Scientist: Our nanobody covers a mostly helical surface toward the C-terminal end of an acyl carrier protein from Acholeplasmataceae.

The target is: MIFEKIKDLIATQLSLDTSTITLDTRFKEDLGLDSLDALELVMEAEKTFQINISDATLQNFKTVQDIVFYITKNTS

The starting nanobody is: QVQLVESGGGLVQAGGSLRLSCAVSGRTSSVLAVGWFRQAPGKEREFVATITWSTDFALYADSVKGRFTISRDTAKNMVFLQMNSLKIEDTALYYCAVDTNPDSVRYDLASNYDYWGQGTQVTVSS

The predicted pose of the binder on its target:
């Protein structure tokens, strides 16, 4: 459920087909995200899930499953 | 303070199954995720599986995908690892571990888990 929401968010923000996004997808290597793209994605995730993601935490996300794990463990 | 006690280990033939249990006690309101790690003699501890406590989201090491299933029972404060199609290379001391840190990101790093059990031995024979 949360993975599907994150997949849709990434697809919308980056204008990608949702079918190209998996849990193993790497933000930098597979999607080519630069710093501005990453910040915009994080801002939208913060709004969508009503959470706060620090800049330090952002730097640690490498794959889609990293952000899914982070969000799901912090969601009640 | 979170305490963890593993059980269910033992000797099993290759191709067989075991179910490990992890009883979680103490300050359980702080638990965000519970993972399983394993360590074979002379090797480093390696990630096996983890599950988010409130939201039931599971992740697995590639070496166990399709064979192992992690689950949790929040009413009983238990986490389980169902291990099927066991291989000799699955032989290890299995630990459960708890992540209580909202800021940690890496689900597969032992250093991101704050509390650990004593381990339960799984031995797979040919």
């Amino acid at each position: 459920m949360i993975f599907e929401k994150i997949k849709d968010l990434i697809a919308t923000q980056l204008s990608l087909d949702t079918s190209t996004i998996t849990l193993d997808t790497r933000f930098k290597e597979d999607l080519g995200l630069d710093s501005l793209d990453a910040l915009e994605l994080v801002m939208e995730a913060e709004k969508t899930f009503q959470i706060n993601i620090s800049d330090a935490t952002l730097q640690n996300f490498k794959t889609v499953q990293d952000i899914v794990f982070y969000i799901t463990k912090n969601t009640s | 303070q979170v305490q963890l006690v593993e059980s269910g280990g033992g000797l099993v033939q290759a191709g067989g199954s075991l179910r490990l249990s992890c009883a979680v006690s103490g300050r359980t309101s702080s638990v965000l995720a519970v993972g399983w790690f394993r360590q074979a003699p002379g090797k480093e501890r390696e990630f096996v599986a983890t599950i988010t406590w409130s939201t039931d989201f599971a992740l697995y090491a590639d070496s166990v995908k399709g064979r192992f299933t992690i689950s949790r029972d929040t009413a009983k404060n238990m986490v389980f690892l169902q291990m099927n199609s066991l291989k000799i290379e699955d032989t290890a001391l299995y630990y459960c571990a708890v992540d209580t840190n909202p800021d940690s990101v890496r689900y597969d790093l032992a250093s991101n888990y704050d509390y650990w059990g004593q381990g339960t031995q799984v031995t797979v024979s040919s």

Colleague: Every structure and binding outcome here is a computational estimate, not a measurement. Numbering runs sequentially along each chain, without an antibody scheme. Each trial alters the parent sequence, meaning the best nanobody so far.

Scientist: Leu59 in CDR2 and Tyr107 in CDR3 both touch target Gln65 and Phe69, with Tyr107 hydrogen-bonding to that glutamine. What does Leu59Val+Tyr107Met do to binding?

Colleague: Nothing notable; predicted binding holds steady and the parent stays. Met107 touches both target residues, Val59 only Gln65. The lost hydrogen bond appears dispensable.

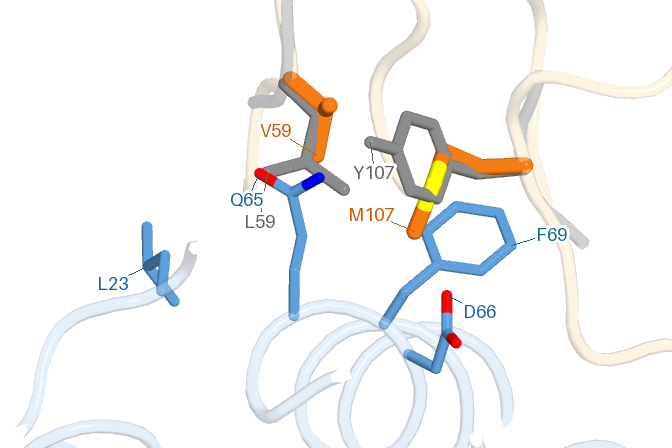
Leu59Val+Tyr107Met is shown near target Gln65 and Phe69, with old side chains gray, new ones orange and target residues blue. Dashes in these pictures mark polar contacts in a single prediction; the description keeps to bonds found in a majority of the models.

Scientist: Leu59Val aside, Leu59His+Asp103Ser replaces that same leucine and a CDR3 aspartate grazing target Thr57 and Tyr70. Is it worth synthesizing for tighter binding?

Colleague: No, it is predicted to bind far worse. No reliable pose emerges, so contacts cannot explain the loss.

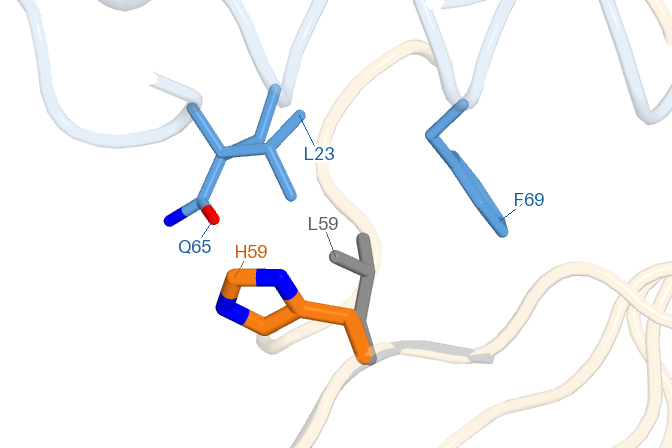
Leu59His is overlaid on the parent's pose near target Gln65 and Phe69.

Scientist: In CDR2, Thr50 touches target Phe69, while Phe57 lies against target Leu23, Val68, Phe69 and Thr72. Does binding get worse or better with Thr50Ala+Phe57Asn?

Colleague: Worse, the prediction says. The pose is uncertain, but both smaller side chains would plausibly cover this largely hydrophobic patch less well.

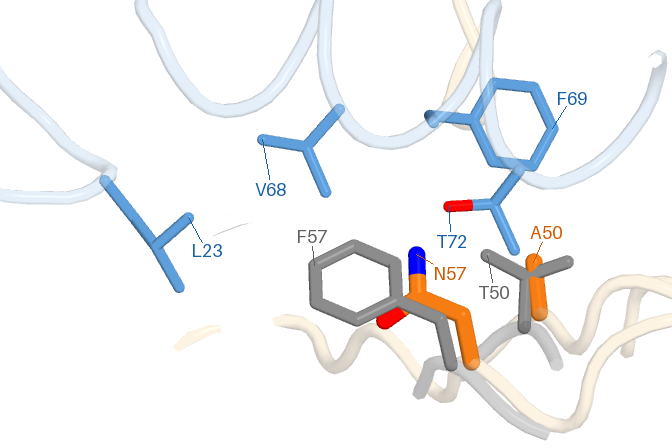
Thr50Ala+Phe57Asn is shown with target Leu23, Val68, Phe69 and Thr72.

Scientist: Thr55 in CDR2 touches target Thr72 and Thr75, hydrogen-bonding to the former's backbone, and Thr50 meets target Phe69. If Thr50Val+Thr55Glu were the only difference, would binding remain the same?

Colleague: No, it is predicted to increase, and this becomes the parent sequence. Val50 retains target Phe69, and Glu55 meets target Ile2 and Thr72. Binder Ser54 gains a hydrogen bond to target Thr75's backbone, and binder Asp103 a backbone hydrogen bond with target Thr57. Valine may suit the aromatic ring better, but neither substitution is isolated here.

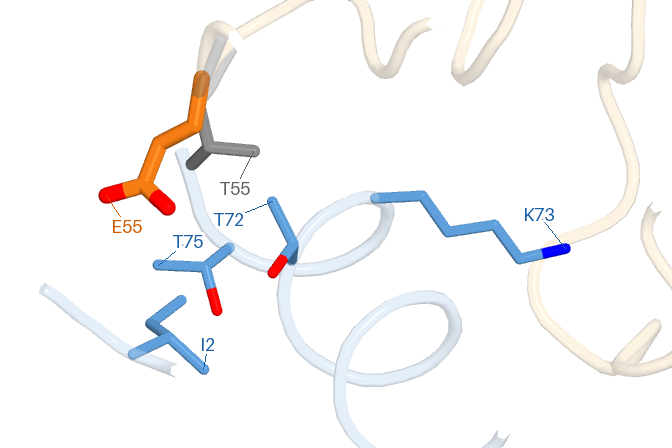
Thr55Glu is shown with target Ile2, Thr72 and Thr75.

Scientist: Ser54 now has that bond, and Phe57 still covers the hydrophobic patch. What does Ser54Tyr+Phe57Leu do to binding?

Colleague: It weakens predicted binding. Tyr54 trades the bond for contact with target Ser76, while Leu57 keeps only target Val68 and Thr72. Either loss could be responsible.

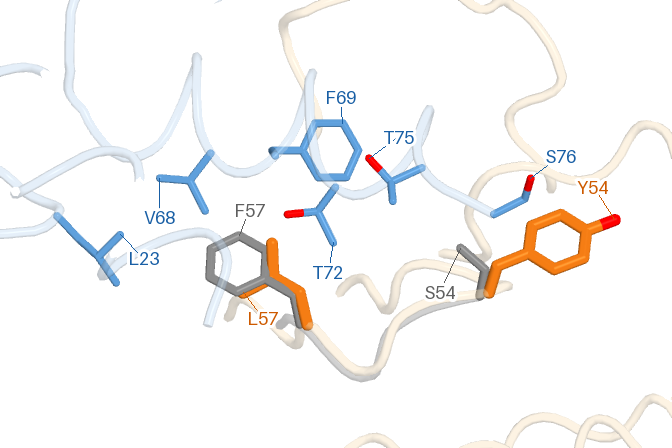
Ser54Tyr+Phe57Leu is shown with target Leu23, Val68, Thr72 and Ser76.

Scientist: Starting from the same serine and phenylalanine, is Ser54Arg+Phe57Leu worth synthesizing?

Colleague: No, it is expected to bind worse. Arg54 only brushes target Thr75 and Ser76, Leu57 again misses target Leu23 and Phe69, and binder Asp103 loses its backbone bond. Leucine may lack the ring's reach, though both trials also remove the serine.

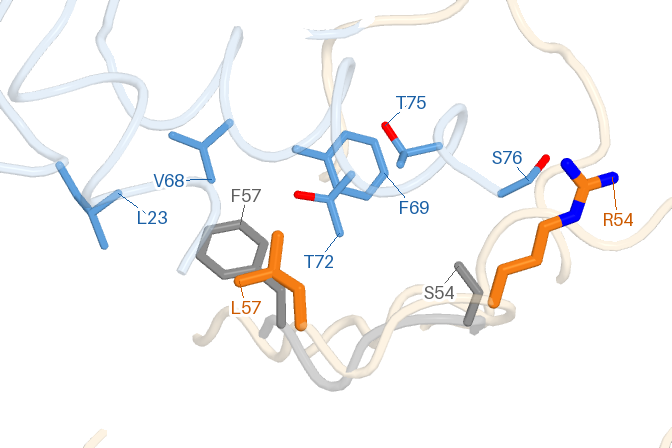
Ser54Arg+Phe57Leu is shown with target Val68, Thr72, Thr75 and Ser76.

Scientist: Tyr107 hydrogen-bonds to target Gln65 and rests against target Phe69. Is binding worse or better with Tyr107His?

Colleague: Better, by prediction, so it joins the parent sequence. His107 keeps only the contact with target Phe69. A smaller ring may fit more comfortably, but the contacts alone don't explain the gain.

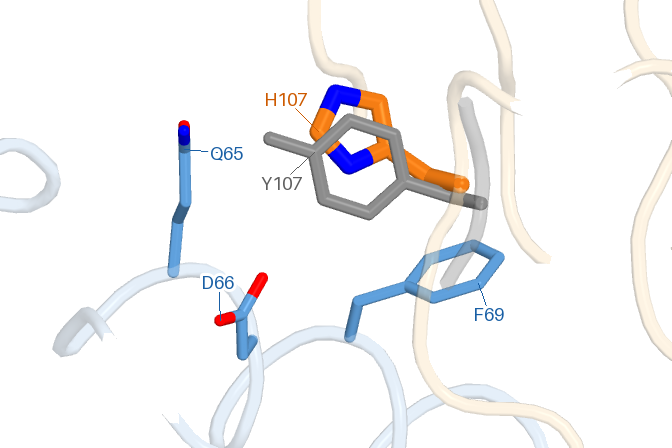
Tyr107His is shown with target Gln65, Asp66 and Phe69.

Scientist: In CDR3, Asp103 makes a backbone hydrogen bond with target Thr57, and Tyr113 grazes target Phe69. Would binding remain the same with Asp103Tyr+Tyr113Glu?

Colleague: No, predicted binding falls sharply. Tyr103 only skims target Thr57 and Tyr70, and Glu113 makes no lasting contact. The lost bond or an altered loop shape might be the cause.

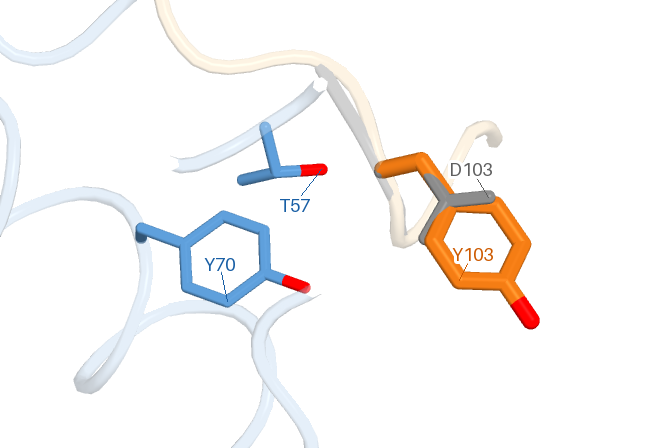
Asp103Tyr is shown with target Thr57 and Tyr70.

Scientist: Thr52 in CDR2 touches target Phe69, Thr72 and Lys73, overlapping the patch under binder Phe57. What does Thr52Leu+Phe57Leu do?

Colleague: It greatly weakens modelled binding. Leu52 keeps those partners, but Leu57 merely grazes target Val68. Binder Ser54 loses its bond and binder Glu55 leaves target Ile2, suggesting that the pair unsettles CDR2.

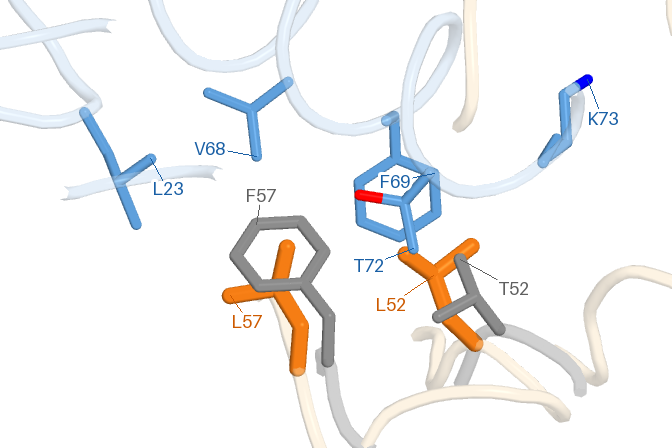
Thr52Leu+Phe57Leu is shown with target Val68, Phe69, Thr72 and Lys73.

Scientist: Val105 in CDR3 nestles against target Asn60, Phe61 and Asp66. Is Val105Asn worth making for tighter binding?

Colleague: No, it is predicted to bind worse. Yet Asn105 hydrogen-bonds to target Asn60 and Thr57's backbone and touches target Phe61 and Tyr70, while binder Lys65 gains a salt bridge to target Asp24. Stripping water from an amide beside aromatic rings may cost more than those bonds repay.

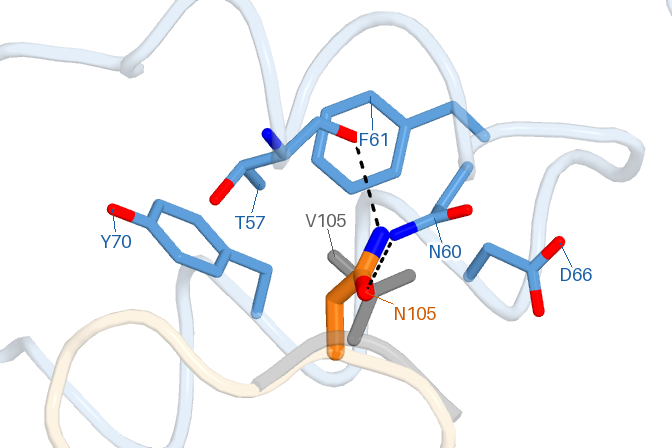
Val105Asn is shown with target Thr57, Asn60, Phe61 and Tyr70.

Scientist: In the same loop, Pro102 makes a backbone hydrogen bond with target Asn74, and Arg106 now hardly reaches target Asp66. Does Pro102Thr+Arg106Tyr make binding worse or better?

Colleague: Better, as computed, and both enter the parent sequence. Thr102 keeps the backbone bond. Tyr106 lies against target Asn60 and Asp66 and hydrogen-bonds to the former's backbone. Binder His107 picks up target Gln65, while binder Phe57 leaves target Phe69. The tyrosine's contacts plausibly help, though threonine may contribute too.

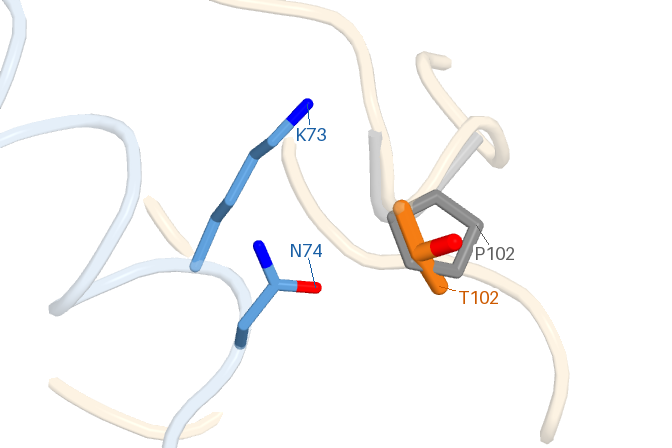
Pro102Thr is shown with target Lys73 and Asn74.

Scientist: Leu32 in CDR1 touches target Lys73, and Phe57 covers target Leu23, Val68 and Thr72. Would binding stay the same with Leu32Ile+Phe57Lys?

Colleague: No, it is predicted to drop steeply. There is no dependable pose, but a charge on that hydrophobic patch is a plausible cause.

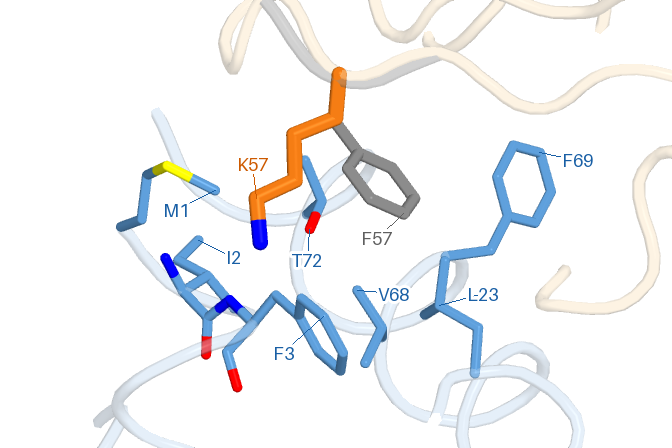
Phe57Lys is overlaid on the parent's pose near target Leu23, Val68 and Thr72.

Scientist: With Leu32 against target Lys73 and Tyr106 against target Asn60 and Asp66, what does Leu32Thr+Tyr106Thr do?

Colleague: It weakens predicted binding. Thr32 still reaches the lysine, but Thr106 has no stable partner, so losing the tyrosine's packing and hydrogen bond seems the likelier reason.

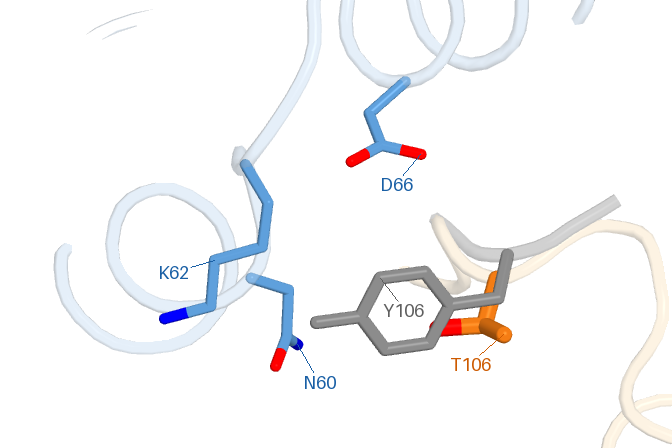
Tyr106Thr is shown with target Asn60, Lys62 and Asp66.

Scientist: His107 touches target Gln65 and Phe69. Is the reversion His107Tyr worth synthesizing?

Colleague: No, it is expected to bind far worse. Tyr107 regains its hydrogen bond to target Gln65, while binder Tyr106 gains one to target Asn60 but leaves target Asp66. Perhaps the larger ring disturbs its neighbor's packing.

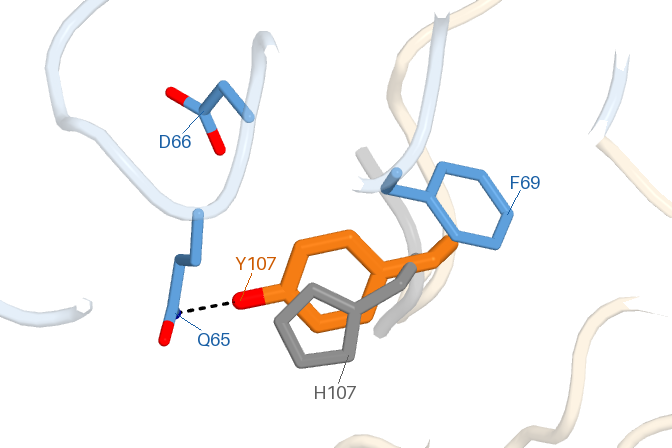
His107Tyr is shown with target Gln65, Asp66 and Phe69.

Scientist: Ser54 bonds to target Thr75's backbone, and Asp103 now just brushes target Thr57 and Tyr70. Is binding worse or better with Ser54Ile+Asp103Phe?

Colleague: Worse, by prediction. Ile54 only grazes target Thr75 and Ser76, and Phe103 stays as peripheral as the aspartate. The pair apparently surrenders a hydrogen bond without gaining useful packing.

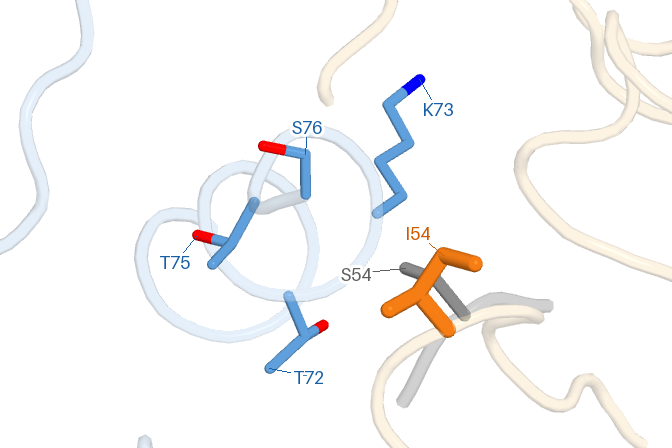
Ser54Ile is shown with target Thr75 and Ser76.

Scientist: Val50 touches target Phe69, and Asp99 in CDR3 forms a salt bridge with target Lys73. Would binding remain the same with Val50Thr+Asp99Thr?

Colleague: Yes, predicted binding is about the same, so the parent stays. Both threonines hardly reach those partners, but binder Thr102 gains a backbone hydrogen bond with target Lys73, which may compensate.

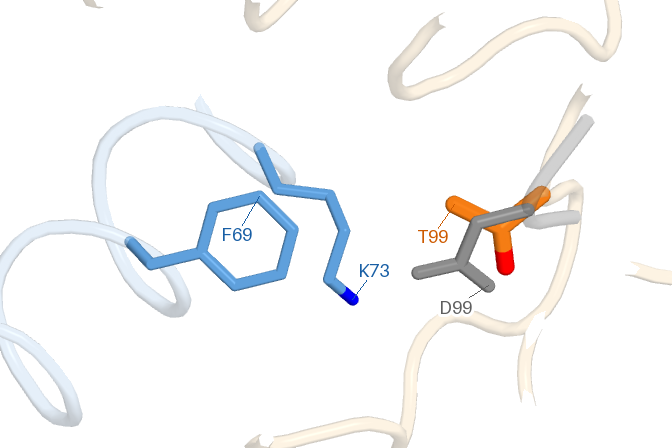
Asp99Thr is shown with target Phe69 and Lys73.

Scientist: Which design comes out best overall?

Colleague: The one carrying Thr50Val+Thr55Glu+Pro102Thr+Arg106Tyr+Tyr107His. It is predicted to bind far better than the start, with a confidently modelled interface.

Its sequence is: QVQLVESGGGLVQAGGSLRLSCAVSGRTSSVLAVGWFRQAPGKEREFVAVITWSEDFALYADSVKGRFTISRDTAKNMVFLQMNSLKIEDTALYYCAVDTNTDSVYHDLASNYDYWGQGTQVTVSS

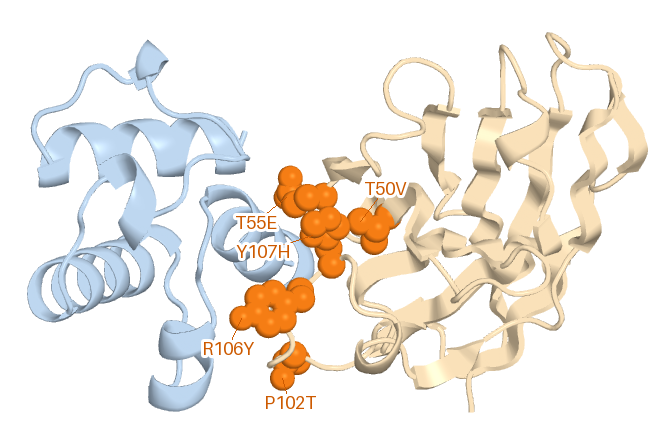
The final complex has the target in pale blue and the binder in pale orange, with substituted side chains as orange spheres.

Scientist: So what does this target want from a binder?

Colleague: In CDR2, the predictions favor aromatic Phe57 over target Leu23, Val68 and Thr72, and small, polar Ser54 bonding to target Thr75's backbone. Every replacement of either fares worse, though always alongside another substitution. Val50 against target Phe69 and Glu55 against target Ile2 are favored as a pair.

In CDR3, they favor nonpolar Val105 against target Phe61, Tyr106 reaching target Asn60 and Asp66 (introduced with Thr102), and compact His107 beside target Phe69. That loop also makes backbone hydrogen bonds with target Lys73 and Asn74, while the salt bridge from binder Asp99 looks negotiable.

They argue against leucine or polar residues at binder position 57, bulk at 54, asparagine at 105 and tyrosine at 107. Those last two both add hydrogen bonds yet lower predicted binding, suggesting that fit matters more on this surface than extra polar contacts.